The target was D-ribose pyranase.

Target sequence: MLKGGILNAQLAHVLADLGHKDTLVVSDAGLPVPDGVEKVDLAWKPNEPKYLDVLKEILSSIVVEKAILAKELKTVSPDMHQKILEVLPKDIPIEYVDHVDLKEKSKSSRAIVRTGEFTPYPSVILVCACAY

Starting minibinder: GPSPASRRASREAERRARELSRRIAAGELSEAEAEEAWVQLFYFIQNNRLTGAAKRILETDLFREIARRYGAEFARKLRQYLEYVASN

Co-folded model of the target and the binder:
């Protein structure tokens, strides 16, 4: 983990602590973080860090078996939707849920990684897989 | 009800929105300066969970002033993200 890439200690610890079937949320700046869910708040300035940059770095560090996205992403932010599809591992299933349901599912996540991104509805729930 | 701190933060957000609208109408800001000011206001709203203030700001002339000065598409994008936050 500490050979390079992620220097943020809180994020590195969260990623190292993820087990099979744990979920991790990578969010825009506006997604609410439920009580009891660890907030990894990377947002130090508006639009920084960018959602896609954080997502790419996280995906290079963990094995994901499924992603959950908001249905609203497809219609409200179609360019971001396409870019997310290009970054996610090929061949994993993607589940689309209403944003309200995505917020509800986030209550059981290990953490929400908050980026500075101001694009509506890009938050993804990553379902972690076993590295084998 | 909202706490006194939450009411104070809401009034501050709305004050900043009115001031931003005034400066835009007066031609005091470039597009980049207006975007920066709006983004800082929005970050304040998000960090303080001021959904009521967001709804009230959506009812003001702010986005009409942004559209008139800088274009309708720019205004629509900024408004759309505030609507998203107001619904959270």
């Amino acid at each position: 983990m500490l050979k390079g890439g992620i220097l943020n200690a809180q994020l590195a610890h969260v990623l190292a602590d993820l087990g099979h079937k744990d979920t991790l949320v990578v969010s825009d700046a506006g997604l609410p973080v439920p009580d009891g869910v660890e907030k990894v708040d990377l947002a130090w300035k508006p639009n920084e860090p960018k959602y896609l940059d954080v997502l790419k770095e996280i995906l290079s560090s963990i094995v994901v078996e499924k992603a959950i996205l908001a249905k609203e992403l497809k219609t409200v932010s179609p360019d971001m939707h396409q870019k997310i599809l290009e970054v996610l591992p090929k061949d994993i299933p993607i589940e689309y849920v209403d944003h309200v349901d995505l917020k509800e599912k986030s209550k059981s996540s290990r953490a929400i990684v908050r980026t500075g991104e101001f694009t509506p509805y890009p938050s993804v729930i990553l379902v972690c897989a076993c590295a084998y | 009800g909202p706490s006194p701190a939450s009411r104070r933060a809401s009034r501050e957000a709305e004050r900043r929105a009115r001031e931003l609208s005034r400066r835009i109408a007066a031609g005091e800001l470039s597009e980049a300066e207006a975007e920066e000011a709006w983004v800082q206001l929005f970050y304040f709203i998000q960090n303080n969970r001021l959904t009521g203030a967001a709804k009230r700001i959506l009812e003001t002339d702010l986005f009409r002033e942004i559209a008139r000065r800088y274009g309708a598409e720019f205004a629509r994008k900024l408004r759309q993200y505030l609507e998203y936050v107001a619904s959270n």

Nothing here was measured at the bench; the structures and outcomes alike are computer predictions.

The first round introduced p.Tyr81Gln into the binder, and the prediction was that, if tested, it would come out ahead of the starting design. Tyr81, in helix 5, had hydrogen-bonded to target Asp28 and the backbone of Gly30 and Glu117, while resting against Phe118, Thr119 and Pro120. Glutamine only grazed Phe118 and Pro120. Elsewhere, binder Tyr43 reached target Lys45, binder Gln46 traded packing on target Gly30 for a hydrogen bond, and the backbone of binder Ser87 bonded to target Lys103. With so much lost, the contacts did not readily explain the gain. This variant became the baseline.

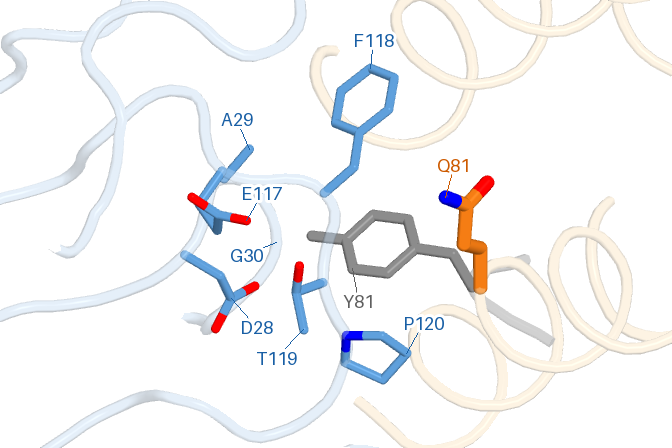
The p.Tyr81Gln site, with the old side chain in gray, the new one in orange, and target residues including Asp28, Phe118 and Pro120 in blue. Here and below, any dashes link polar atoms that lie close in one sampled model; only those that persist from model to model count as bonds in the text.

With p.Tyr84Ile/p.Ser87Gln, both in helix 5, the predicted grip on the target loosened sharply. Binder Tyr84 had hydrogen-bonded to target Asp28 and nestled against Asp28, His99, Pro120 and Tyr121, while binder Ser87 had held target Lys103 through its backbone. The variant could not be placed reliably on the target. Isoleucine lacks tyrosine's ring and hydroxyl, a plausible cause, though the two mutations were not separated.

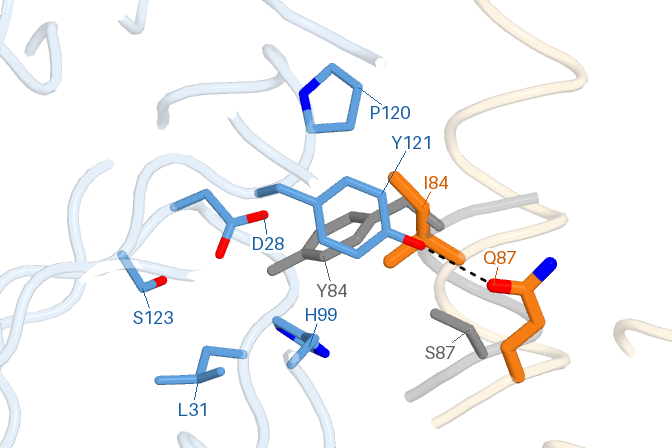
The p.Tyr84Ile/p.Ser87Gln mutations beside target Asp28, His99, Pro120 and Tyr121.

Modelled binding improved with p.Phe42Leu/p.Gln46Met, in helix 2. Leucine kept the contact that binder Phe42 had made with target Phe118. Binder Gln46 had touched target Ala29 and hydrogen-bonded to the Gly30 backbone; methionine gave up that bond and lay across Ala29, Gly30 and Phe118. A flexible, nonpolar chain may have suited this hydrophobic patch better than an amide. Both mutations joined the baseline.

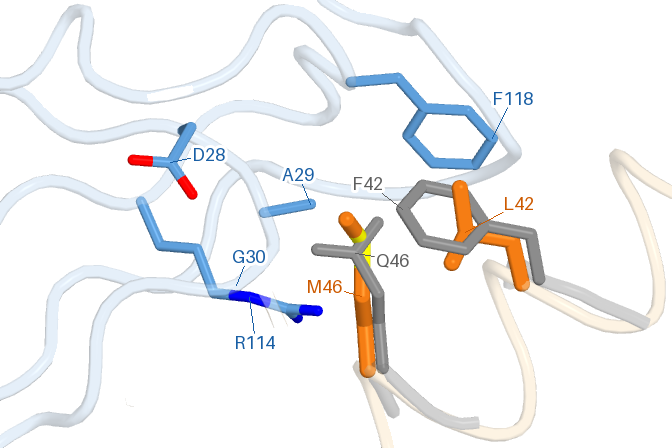
The p.Phe42Leu/p.Gln46Met mutations with target Ala29, Gly30 and Phe118.

Compared with that baseline, the binder carrying p.Gln80Phe/p.Tyr84Leu showed a large loss of predicted affinity. In helix 5, Gln80 had leaned on target Val76, and Tyr84 had occupied the site around target Asp28 and Pro120. No dependable binding arrangement emerged, so the new contacts were unknown. Leucine's inability to hydrogen-bond to Asp28 through its side chain may have contributed.

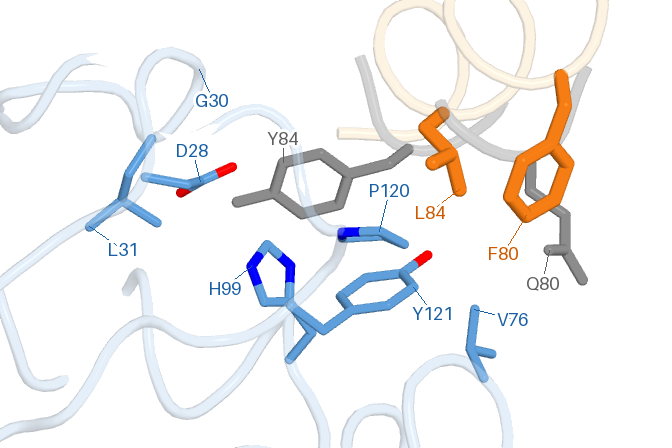
The p.Gln80Phe/p.Tyr84Leu mutations near target Asp28, Val76 and Pro120.

For p.Leu42Ala/p.Asn47Ser/p.Tyr84Arg, the computed verdict was a severely impaired binder. The mutations altered binder Leu42, which had covered target Phe118; binder Asn47, a helix 2 residue bonded to target Arg114; and the tyrosine facing target Asp28. Arginine can in principle pair with aspartate, but no convincing complex formed, and the damage could not be assigned to one change.

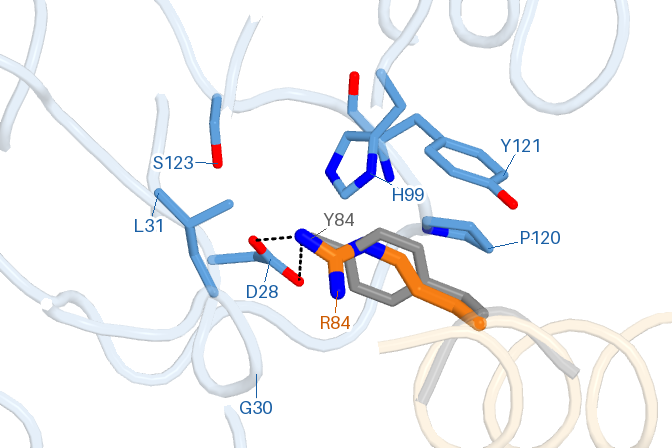
The p.Tyr84Arg mutation among target Asp28, His99 and Tyr121.

The p.Asn47Ser/p.Gln80Lys/p.Asn88His variant was expected to fall behind the baseline if tested. Binder Ser47 still hydrogen-bonded to target Arg114, but binder Lys80 only brushed target Val76 and Pro120. At the binder's C-terminal tip, Asn88 had packed against target Pro32 and made hydrogen bonds with the Gly30 backbone, His99 and Lys103. Histidine retained only the Gly30 and Pro32 contacts, and binder Ser87 also let go of Lys103. The thinner polar network may have accounted for part of the decline.

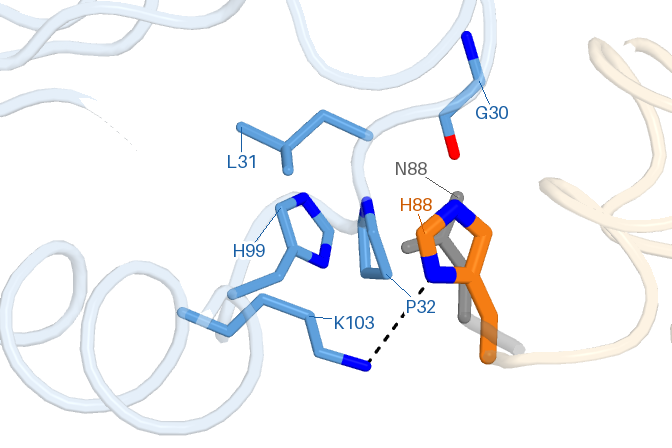
The p.Asn88His mutation with target Gly30, Pro32, His99 and Lys103.

The modelled grip of p.Met46Tyr/p.Tyr84Lys was far looser than the baseline's. This round put a bulky ring where binder Met46 had fitted against target Ala29, Gly30 and Phe118, and removed the ring that had faced target His99 and Pro120. Either could have hurt, but the binder's placement was too uncertain to tell.

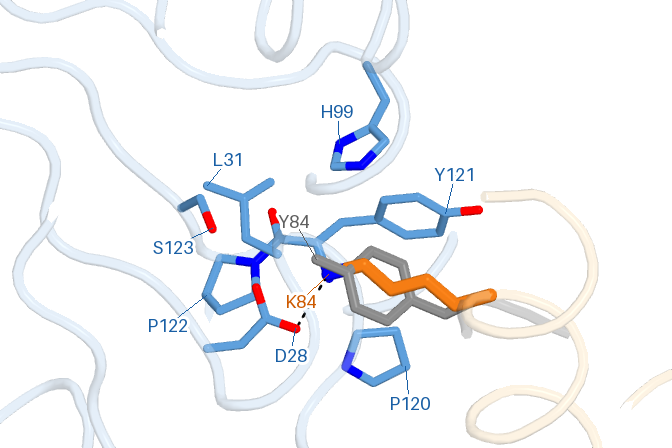
The p.Tyr84Lys mutation beside target Asp28, His99 and Pro120.

Predicted binding with p.Gln40Trp/p.Asn47Gln/p.Asn88Asp worsened greatly. In helix 2, Trp40 pressed on target Pro46, which glutamine had scarcely reached, and Gln47 kept the bond to target Arg114. Binder Asp88 retained target Pro32 and His99 and formed a salt bridge with Lys103, but lost the bond to the Gly30 backbone, which binder Arg49 picked up. Binder Ser87 lost its Lys103 bond. These exchanges did not clearly explain so large a drop, a reminder that a new salt bridge guarantees little.

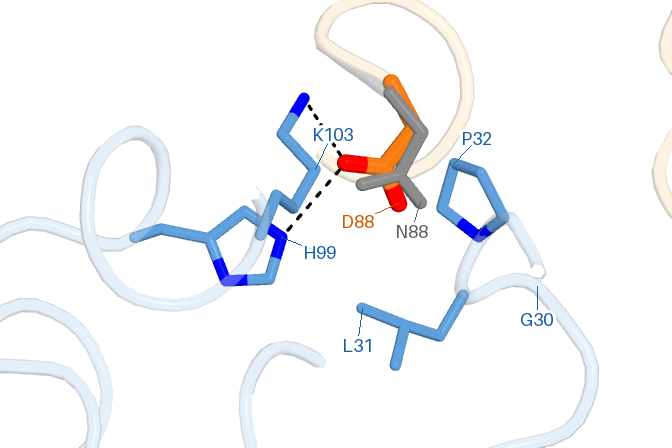
The p.Asn88Asp mutation near target Gly30, His99 and Lys103.

Relative to the baseline, p.Leu42Phe/p.Asn47Phe showed a steep fall in computed affinity. Binder position 42 stayed against target Phe118, while binder Phe47 lay on target Arg114 without asparagine's hydrogen bond. Binder Met46 gained contact with target Asp28, and binder Arg49 ended up close to target Lys39 and Arg114. The missing bond and repulsion between those positive charges were both plausible costs.

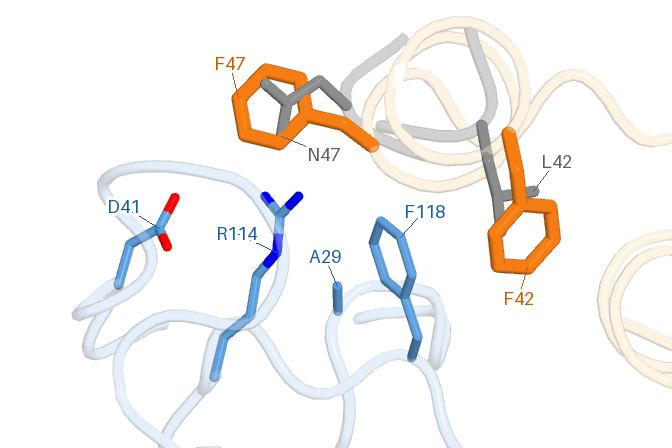
The p.Leu42Phe/p.Asn47Phe mutations with target Arg114 and Phe118.

Next came p.Tyr84Gln/p.Asn88Ala, and the predicted verdict was a much poorer binder. Glutamine removed the ring that had met target Pro120 and Tyr121, while alanine removed the amide from a position that had bonded to target Gly30 and His99. No trustworthy pose was found, perhaps because two neighboring footholds changed at once.

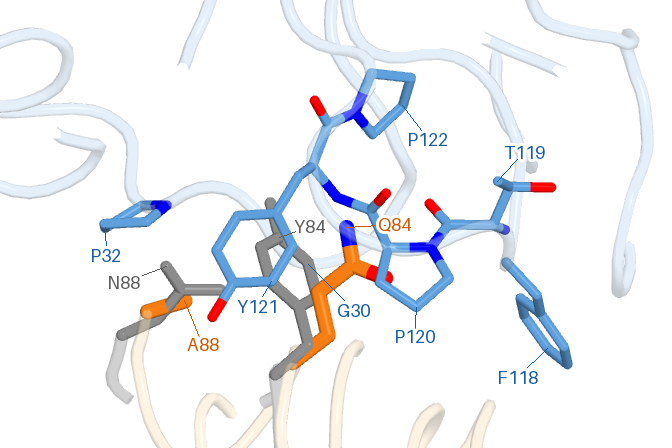
The p.Tyr84Gln/p.Asn88Ala variant laid onto the earlier design's pose, with target Gly30, Pro32, Pro120 and Tyr121.

On its own, p.Tyr84Leu was expected to finish far behind the baseline in a test. The binder again had no reliable position on the target, and this time a single mutation was responsible. Hydrophobicity alone was apparently insufficient: the site seemed to need tyrosine's broad ring against target His99, Pro120 and Tyr121, its hydrogen bond to Asp28, or both.

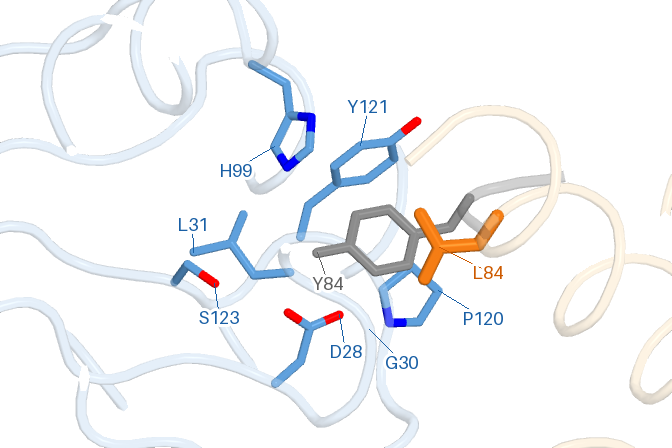
The p.Tyr84Leu mutation among target Asp28, His99, Pro120 and Tyr121.

With p.Tyr43Met, the computed grip neither tightened nor loosened appreciably. Binder Tyr43, in helix 2, had touched target Lys45, Pro46 and Phe118, and methionine kept the latter two. Nonpolar contact with Pro46 and Phe118 therefore seemed sufficient here, even without a ring. The baseline kept its tyrosine.

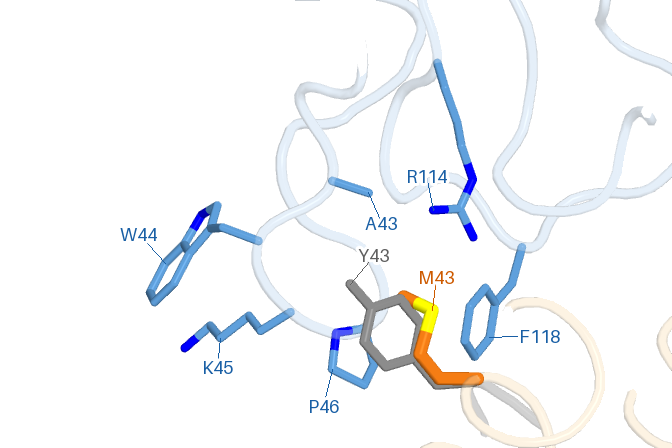
The p.Tyr43Met mutation beside target Lys45, Pro46 and Phe118.

Modelled binding with p.Tyr43Gln/p.Tyr84Gln became much worse. Binder Gln43 held on to target Pro46 but lost Lys45 and Phe118. Binder Gln84 still met target Pro120 and Tyr121, but no longer Asp28 or His99. The smaller, polar side chains probably could not span the surfaces that the tyrosines had covered.

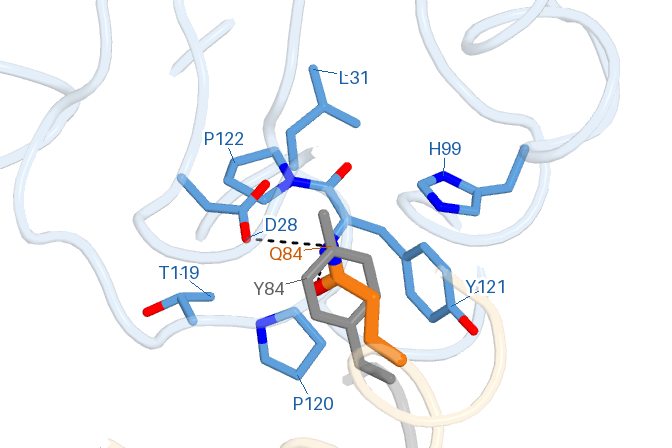
The p.Tyr84Gln mutation with target Asp28, His99, Pro120 and Tyr121.

Against the baseline, the binder carrying p.Gln40Arg/p.Leu42Arg/p.Met46Gln showed a large loss of predicted affinity. Binder position 40 went from skimming target Pro46 to having no steady partner. Binder Arg42 stayed on target Phe118 and added a bond to its backbone, but binder Gln46 kept only target Gly30. Binder Val39, Tyr43 and Asn88 also lost contacts with target Phe118, Lys45 and Lys103, respectively. Together, the changes may have made helix 2 too polar for the surface opposite it.

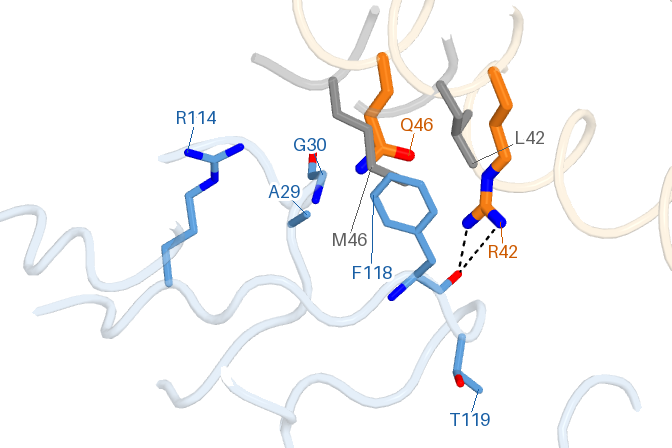
The p.Leu42Arg/p.Met46Gln mutations near target Ala29, Gly30 and Phe118.

For p.Val39Gly/p.Tyr43Met/p.Met46Ile, all in helix 2, the computed verdict was an improved binder. Glycine gave up most of valine's contact with target Pro46 and Phe118. Binder Met43 covered both, leaving target Lys45 and reaching Ala29, while binder Ile46 preserved the contacts with target Ala29, Gly30 and Phe118. Binder Gln40 settled onto target Pro46 and binder Gln81 onto Phe118, although binder Ser87 lost its bond to target Lys103. Trimming the side chains may have allowed a closer fit, but no single mutation could be credited. All three entered the baseline.

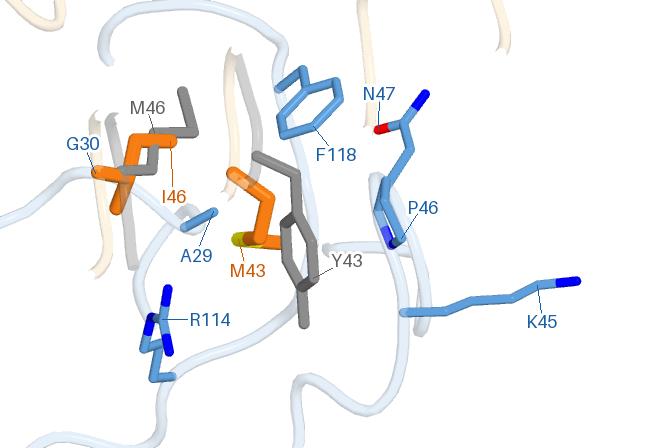
The p.Tyr43Met/p.Met46Ile mutations with target Ala29, Gly30, Pro46 and Phe118.

If tested, p.Met43Trp/p.Asn88Gln was expected to come out about level with this baseline. Binder Trp43 kept target Pro46 and Phe118 and exchanged Ala29 for target Ala43 and Lys45. Binder Gln88 kept target Pro32 and His99 but lost the bonds to Gly30 and Lys103. Binder Gln40 and Ile46 also slipped off target Pro46 and Gly30, respectively. Gains and losses may have cancelled, and neither mutation was kept.

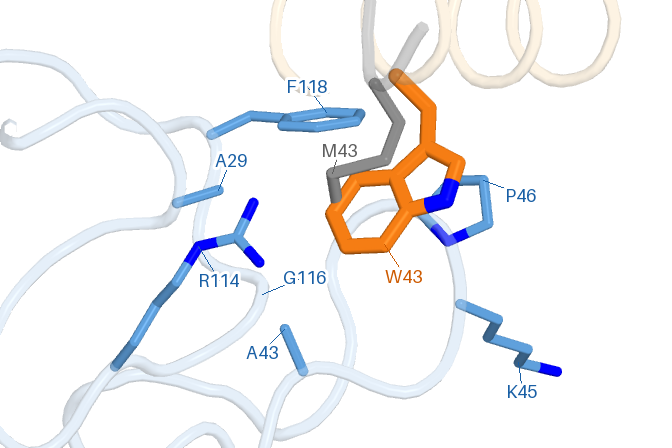
The p.Met43Trp mutation beside target Ala43, Lys45, Pro46 and Phe118.

The best design overall carried p.Val39Gly/p.Phe42Leu/p.Tyr43Met/p.Gln46Ile/p.Tyr81Gln. It had a confidently modelled interface and was predicted to bind far better than the start.

Final sequence: GPSPASRRASREAERRARELSRRIAAGELSEAEAEEAWGQLLMFIINNRLTGAAKRILETDLFREIARRYGAEFARKLRQQLEYVASN

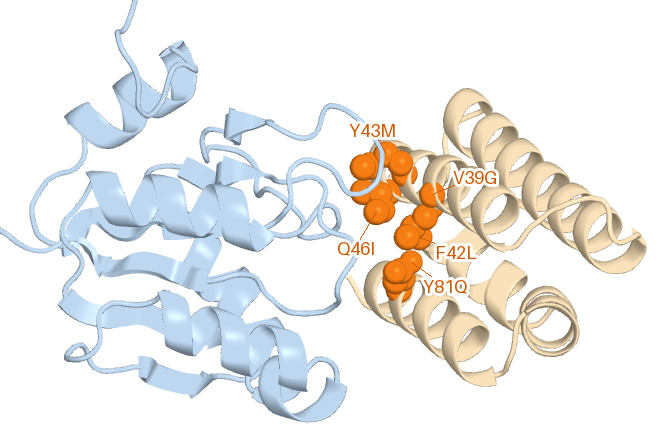
The whole final complex, with the target in pale blue, the binder in pale orange, and side chains that differ from the start as orange spheres.

Above all, the predictions favored tyrosine at binder position 84, bonded to target Asp28 and packed against His99, Pro120 and Tyr121. Every variant that replaced it fared far worse, although no other aromatic residue was tried. They also favored a nonpolar face on helix 2, with binder Leu42, Met43 and Ile46 covering target Phe118 and nearby Ala29, Gly30 and Pro46. Binder position 43 accommodated tyrosine, methionine or tryptophan, glycine served at 39 in combination, and glutamine was preferred to tyrosine at 81.

Around that core, the predictions favored keeping binder Asn47 for target Arg114 and binder Asn88 for target Gly30, Pro32, His99 and Lys103, though neither was changed alone and a variant with Gln88 held level. The things to avoid, judging mostly from combined mutations, were losing the binder's Tyr84, putting charged or polar side chains on its nonpolar helix 2 face, and replacing the hydrogen-bonding residue at its position 47 with a nonpolar ring.